Designing a minibinder for an M15 family metallopeptidase

This site on an M15 family metallopeptidase from Actinomycetes posed a problem of mixed chemistry. It offered a strand with backbone groups available for hydrogen bonding, nonpolar side chains, and charges of both signs. A partner had to cover the nonpolar surface while compensating any polar groups it shielded from water.

Target sequence, possibly one domain of the enzyme: MVDRLVTAQTLLPAGLRLLIVECYRPMALQQHYFEAHKERLRAIQPGHDEAWYHRRASRYISPPEVAPHVAGAAVDLTLCTADGTELWMGTQVNDTDSEACHTDSANVSAEAARHRRYLADALTLVGMVNYPTEWWHWSYGDRYWAHVTGAPKARYGPVSSLPGVQSAATAN

Starting design, 75 residues: MRRYMLEVSDDEEVLPDGTRPRYSLAQSLDDDEPPRLVGALLRRPDGEEVFKRPDELDADEDEAVRHILDLLREF

Folding the sequences together gives this model.
């Protein structure tokens, strides 16, 4: 069996370590956070139906029925030095208040972007995939991973196209 | 929210009984404290893997560590 995170650790620049962020959250508490986020959206943008708020909230908080951490194949990761000092990545883990948490955001310092690249390069080499709206969220073997890797090359037929990756796909 | 540092063992390290350390997890604490070891995965000579812990964990921490171990084994 291939230990992907163990191998990814060996691919980091010398002196860096993977820091695994574990957010234990009972299903009832997950449902509470999801509903609270929907209510904040409703206060800001009233007049939509329930399905609209469900879809919008799902961009930032996994709904209880599909929470990735309950599915067991997704992990939240950042970097630290060997003494445990966390590297600045441009936002805190799980900070979804702005677009800066998107993996390829241009709204982070060059240092934070470099640190994100260290993480992404190691994890991509071991076959994990990133959730593009959350620089810390990586998966293997789940539904998201299967969707993304079922189209690993944009040049091929039915599995070659992914919505929203127009410029990158045509440049290759 | 808990943070766990992954340390990967030296490939050449072998204990006297032939056991090979694989990796360890240390909980990242406050800035003033070094990470606290929560356990290490060992491979016995027969290929069996065992996670050894120096201390008992509370129920929430135990669940978090078990989840991390499952992730590490699945990959």
């Amino acid at each position: 069996m291939v230990d992907r995170l163990v191998t990814a650790q060996t691919l980091l620049p010398a002196g860096l370590r993977l820091l695994i962020v574990e957010c234990y959250r009972p299903m009832a508490l997950q449902q509470h956070y999801f509903e609270a986020h929907k209510e904040r959206l409703r206060a800001i943008q009233p007049g939509h139906d329930e399905a609209w708020y469900h879809r919008r909230a799902s961009r930032y908080i996994s709904p209880p029925e599909v929470a990735p951490h309950v599915a067991g194949a997704a992990v939240d990761l950042t970097l630290c030095t060997a003494d445990g000092t966390e590297l600045w990545m441009g936002t805190q883990v799980n900070d979804t208040d702005s677009e800066a948490c998107h993996t390829d955001s241009a709204n982070v310092s060059a240092e934070a972007a470099r640190h994100r690249r260290y993480l992404a390069d190691a994890l991509t080499l071991v076959g994990m995939v990133n959730y593009p709206t959350e620089w810390w969220h990586w998966s293997y073997g789940d539904r998201y991973w299967a969707h993304v890797t079922g189209a690993p090359k944009a040049r091929y037929g039915p599995v070659s196209s992914l919505p929203g990756v127009q410029s990158a796909a045509t440049a290759n | 929210m808990r943070r766990y540092m992954l340390e990967v063992s030296d490939d050449e390290e072998v204990l006297p009984d032939g056991t090979r350390p694989r990796y360890s997890l240390a909980q990242s604490l406050d800035d003033d404290e070094p990470p606290r070891l929560v356990g290490a995965l060992l491979r016995r000579p027969d290929g069996e893997e065992v996670f050894k812990r120096p201390d008992e964990l509370d129920a929430d921490e135990d669940e978090a560590v078990r989840h991390i171990l499952d992730l590490l084994r699945e990959f």

The binder's first strand paired with target L18, I20 and E22, while its helix and tail lay across the neighboring surface. All structures and outcomes here were computed, with a predicted interface score rather than an experiment deciding each comparison. Each candidate was made by editing the baseline, the best binder up to that point.

(1) The first candidate carried Y4F/E74R. Binder Y4, in the first strand, hydrogen-bonded through its backbone to target I20 and rested against E22, while E74, in the helix, only grazed target M1 and G72. The pair was predicted to boost binding and became the baseline. F4 kept the backbone bond, and R74 settled against target G72. Arginine's longer reach may have helped, but neither edit could be credited alone.

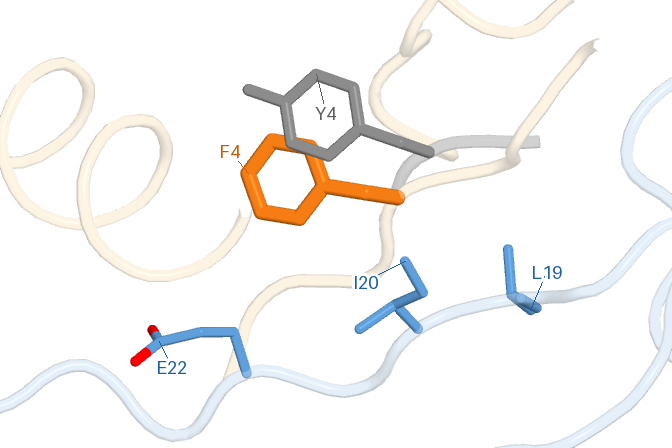
Y4F near target L19, I20 and E22, with the old side chain gray, the new one orange and target residues blue. The close-ups each come from a single predicted structure, whose polar contacts are dashed; a bond that most other predictions lack is treated as absent in the text.

(2) H67Y replaced a helix histidine that touched target E22 and hydrogen-bonded to it. The prediction was essentially unchanged, and the baseline stood. Y67 kept the contact without the hydrogen bond, while binder R2 gained a salt bridge to E22, which may have compensated.

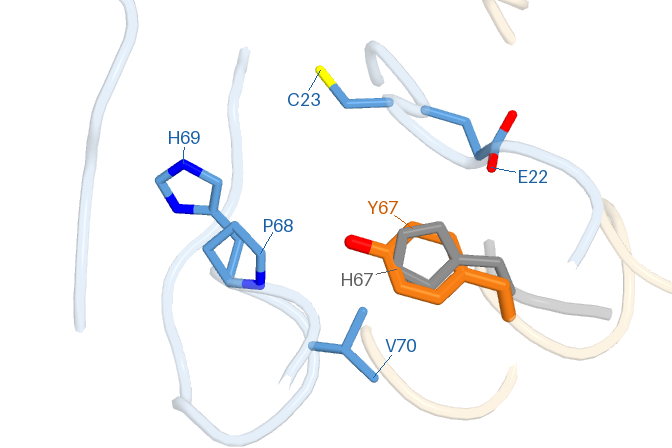
H67Y with target E22, C23, P68, H69 and V70.

(3) H67M gave the same partner of target E22 a flexible, nonpolar side chain. This candidate finished level with the baseline and was not adopted. M67 made no lasting target contact, and binder R2 again paired with E22. The histidine's hydrogen bond therefore appeared replaceable.

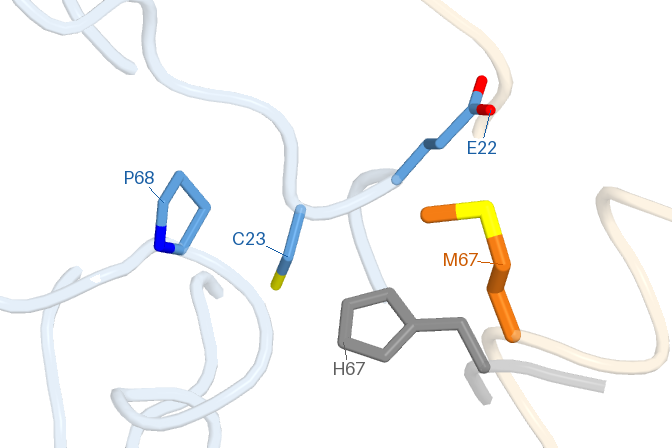
H67M with target E22, C23 and P68.

(4) E7W/R74N altered the first-strand glutamate that formed a salt bridge with target R17, along with the arginine beside target G72. The candidate was expected to be a weaker binder and was dropped. W7 still touched R17 but could not pair with its charge, and N74 merely brushed target M1. Binder L6 also lost its backbone bond to target L18, though it gained one to Q9. Either edit could have been responsible.

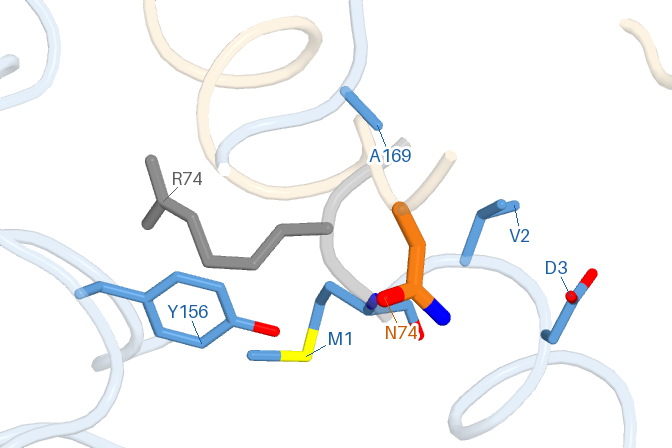
R74N with target M1, V2, D3, Y156 and A169, the old binder superimposed on the new pose.

(5) F75W enlarged the terminal residue, whose backbone bonded to target R4 and whose ring lay among R4, L5, A73, A74, V75, M128 and Y140. By the score it was neither superior nor inferior, so F75 stayed. Tryptophan reached the same residues and added a hydrogen bond to R4, suggesting that the larger ring fitted but offered no net advantage.

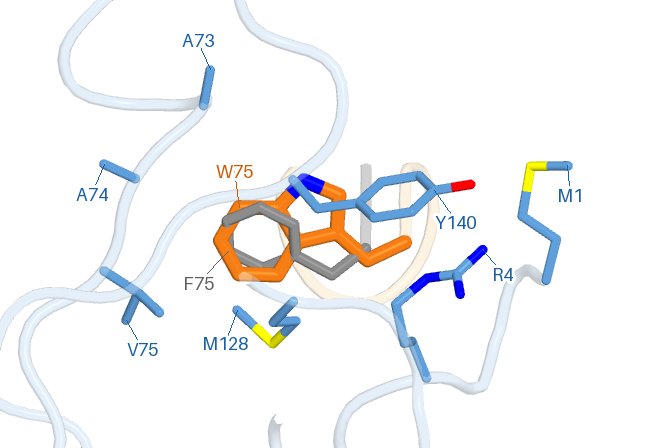
F75W among target R4, A73, A74, V75, M128 and Y140.

(6) L6E put a charge in the first strand, where leucine lay against target L5 and L18 and shared a backbone bond with L18. It came out far behind in the prediction and was discarded. No reliable binding arrangement emerged, so new contacts could not be assigned. Burying a carboxylate between two leucines would probably cost hydration with little in return.

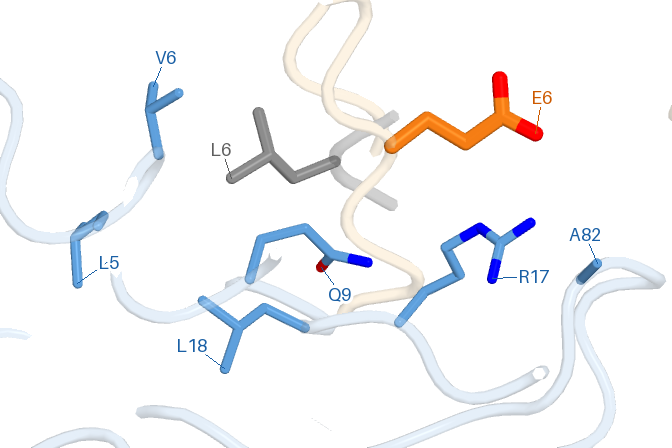
L6E near target L5, V6, Q9, R17 and L18, the variant superimposed on the earlier design's pose.

(7) F75I exchanged the terminal ring, with its broad contacts from target R4 and L5 to M128 and Y140, for a smaller branched side chain. The candidate was superior by the score and became the baseline. Yet I75 retained steady contact only with target R4 and M128, so the contacts did not explain the gain. Together with the tryptophan result, this suggested that aromatic bulk was unnecessary here.

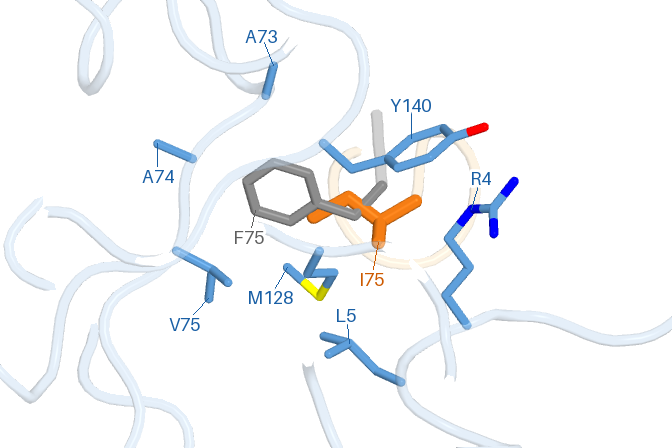
F75I among target R4, L5, A73, V75, M128 and Y140.

(8) S28V changed a loop serine that had only glancing contact with target L19 and G84. The edit was predicted to boost binding and was carried forward. Valine sat firmly against both residues, probably covering nonpolar surface better than the small, polar serine. Elsewhere, hydrogen bonds formed from binder L6 to target Q9 and from binder R74 to the backbone of target G72.

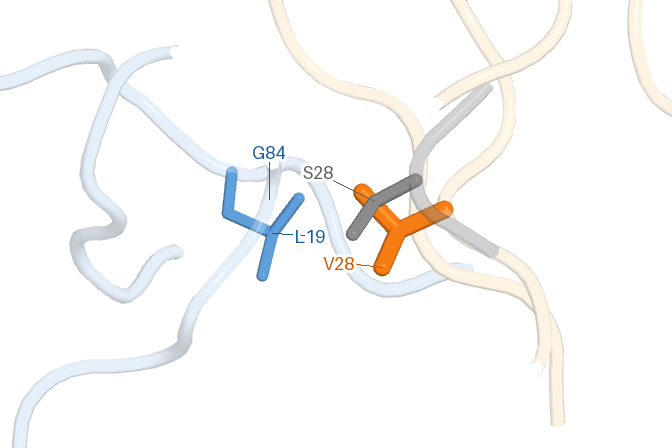
S28V beside target L19 and G84.

(9) L71E replaced a helix leucine that leaned on target V75. The prediction put it behind the baseline, and leucine was retained. E71 scarcely reached target A74 and V75. The likely cost was a lost hydrophobic contact, since neither of those side chains could pair with a charge.

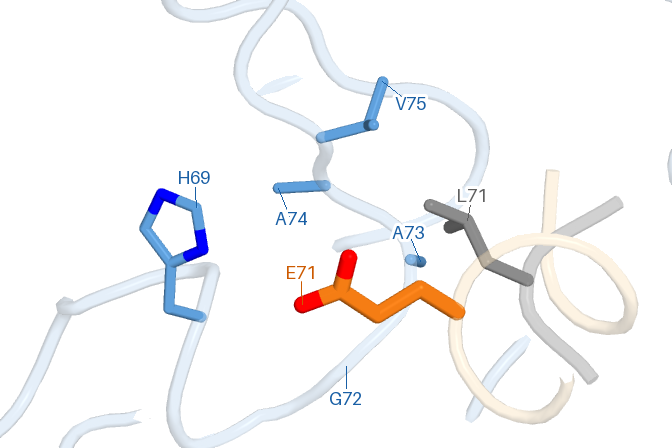
L71E near target H69, G72, A73, A74 and V75.

(10) V8I/A64D lengthened a first-strand valine touching target V6 and Q9, and charged a helix alanine that skimmed target Y24. This combination was inferior by the score and was set aside. I8 kept both contacts, whereas D64 had no persistent partner. Binder F4 and I68 lost contact with target E22 and I20, respectively, and binder R74 lost its hydrogen bond to G72. The interface seemed to loosen, but the two edits could not be separated.

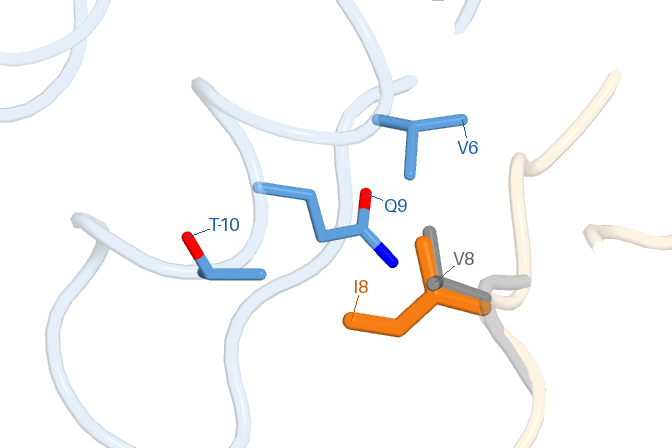
V8I beside target V6, Q9 and T10.

(11) V8P placed proline at the same strand position next to target V6 and Q9. It was predicted to diminish binding, so valine remained. P8 touched target R17 instead, and binder E7 stopped resting against that arginine. Proline's constrained backbone and missing amide hydrogen may have distorted the strand, outweighing new backbone bonds near the binder's tail.

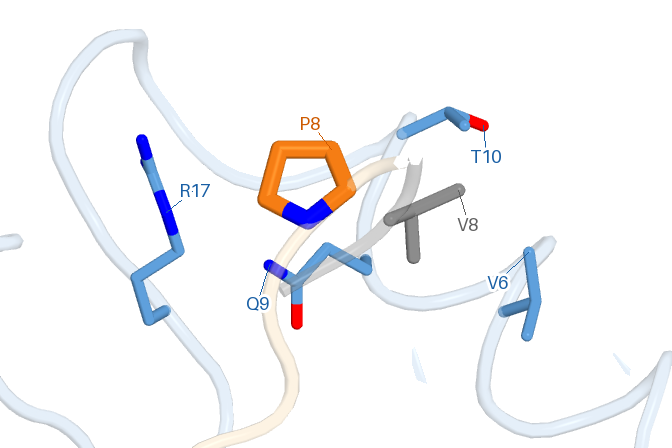
V8P with target V6, Q9, T10 and R17.

(12) L69F enlarged a helix residue that had no consistent contact with the target. The candidate was expected to be a stronger binder and became the baseline. F69 had no such contact either, leaving the gain unexplained by the interface. An effect on the binder's own packing was one possibility.

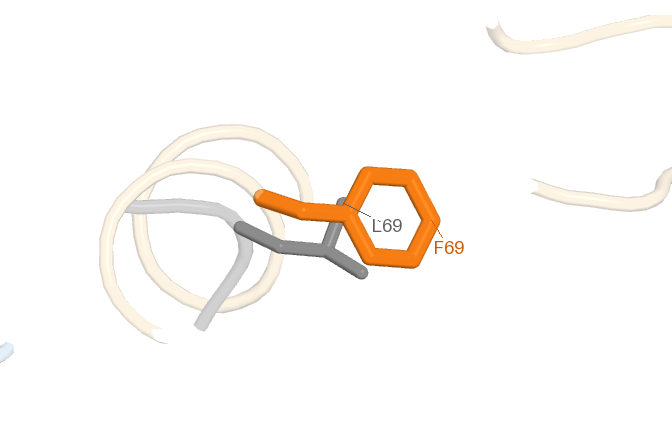
L69F, with no target residue near enough to be shown.

(13) L25V shortened a second-strand leucine that lightly brushed target I20. The predicted outcome was a tie, and the baseline was kept. V25 lost that marginal contact, which had apparently contributed little.

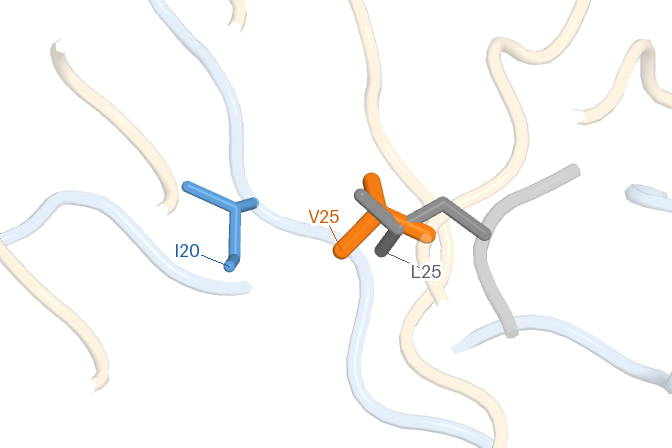
L25V near target I20.

(14) R2K/L72Q changed a first-strand arginine, which held target E22 by a backbone bond and a salt bridge, and a helix leucine that touched target L5. The candidate was expected to be a much weaker binder and was rejected. The binder shifted: K2 kept only the backbone bond, Q72 left the surface, and binder I68, L71 and I75 lost contact with target I20, V75 and L5, respectively. The missing salt bridge, the polar residue in a hydrophobic patch, or both could have been the cause.

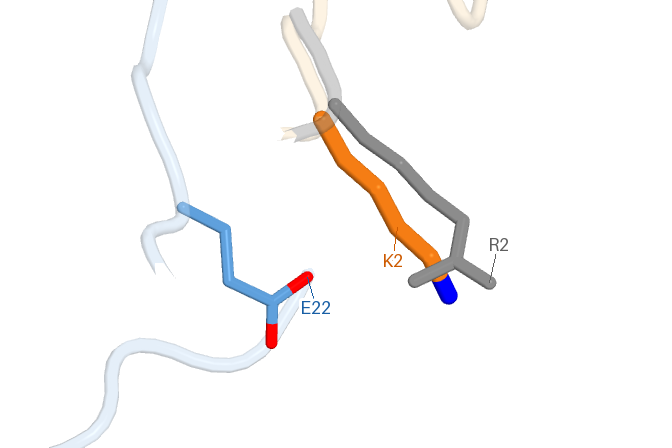
R2K beside target E22.

(15) R74L replaced the helix arginine lying against target G72. It was predicted to diminish binding sharply and was not kept. L74 found no stable partner, the binder moved, and its I68, L71 and L72 separated from target I20, V75 and L5. This single edit suggested that arginine's long, polar side chain helped seat the helix, consistent with the earlier candidates that introduced or removed it.

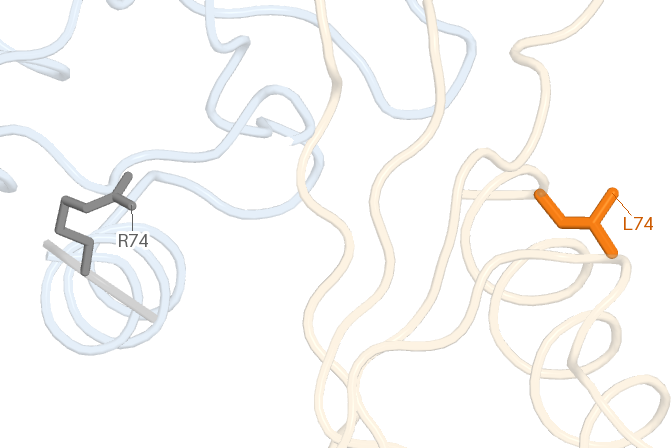
R74L, the old binder superimposed on the new pose, with no target residue near enough to be shown.

The best design was candidate 12, combining Y4F/S28V/L69F/E74R/F75I. It came out far ahead of the starting design in the prediction, with a confidently modelled interface.

Final sequence: MRRFMLEVSDDEEVLPDGTRPRYSLAQVLDDDEPPRLVGALLRRPDGEEVFKRPDELDADEDEAVRHIFDLLRRI

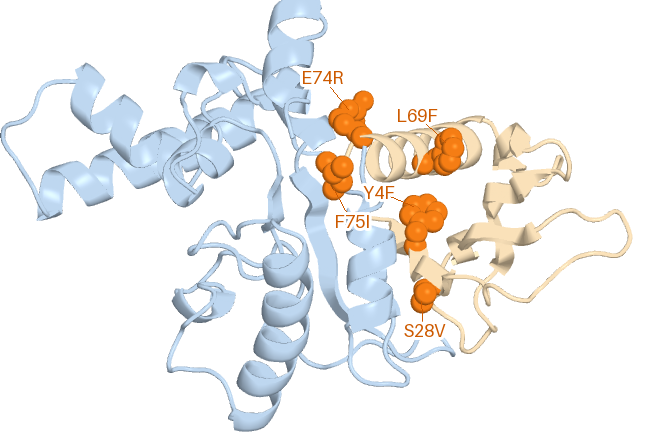
The final complex, with the target pale blue, the binder pale orange and side chains differing from the start as orange spheres.

The predictions favored a binder strand paired with target L18, I20 and E22, with leucine at binder position 6 against target L5 and L18, and valine at 8. Binder R2, R3, E7 and R22 supplied salt bridges to target E22, E86, R17 and D3, although none was tested alone. Nonpolar binder residues covered the adjoining surface: V28 at target L19 and G84, and I68, L71 and L72 at target I20, V75 and L5. Arginine was favored at 74, beside target G72, and phenylalanine at 69, for reasons the contacts did not reveal. At 75, isoleucine outperformed the aromatic rings, and in the final model it reached target L5, A73, M128 and Y140. Positions 25 and 67 tolerated the edits tried. The predictions argued against glutamate at 6 or 71, proline at 8, leucine at 74, and the combinations E7W/R74N, V8I/A64D and R2K/L72Q.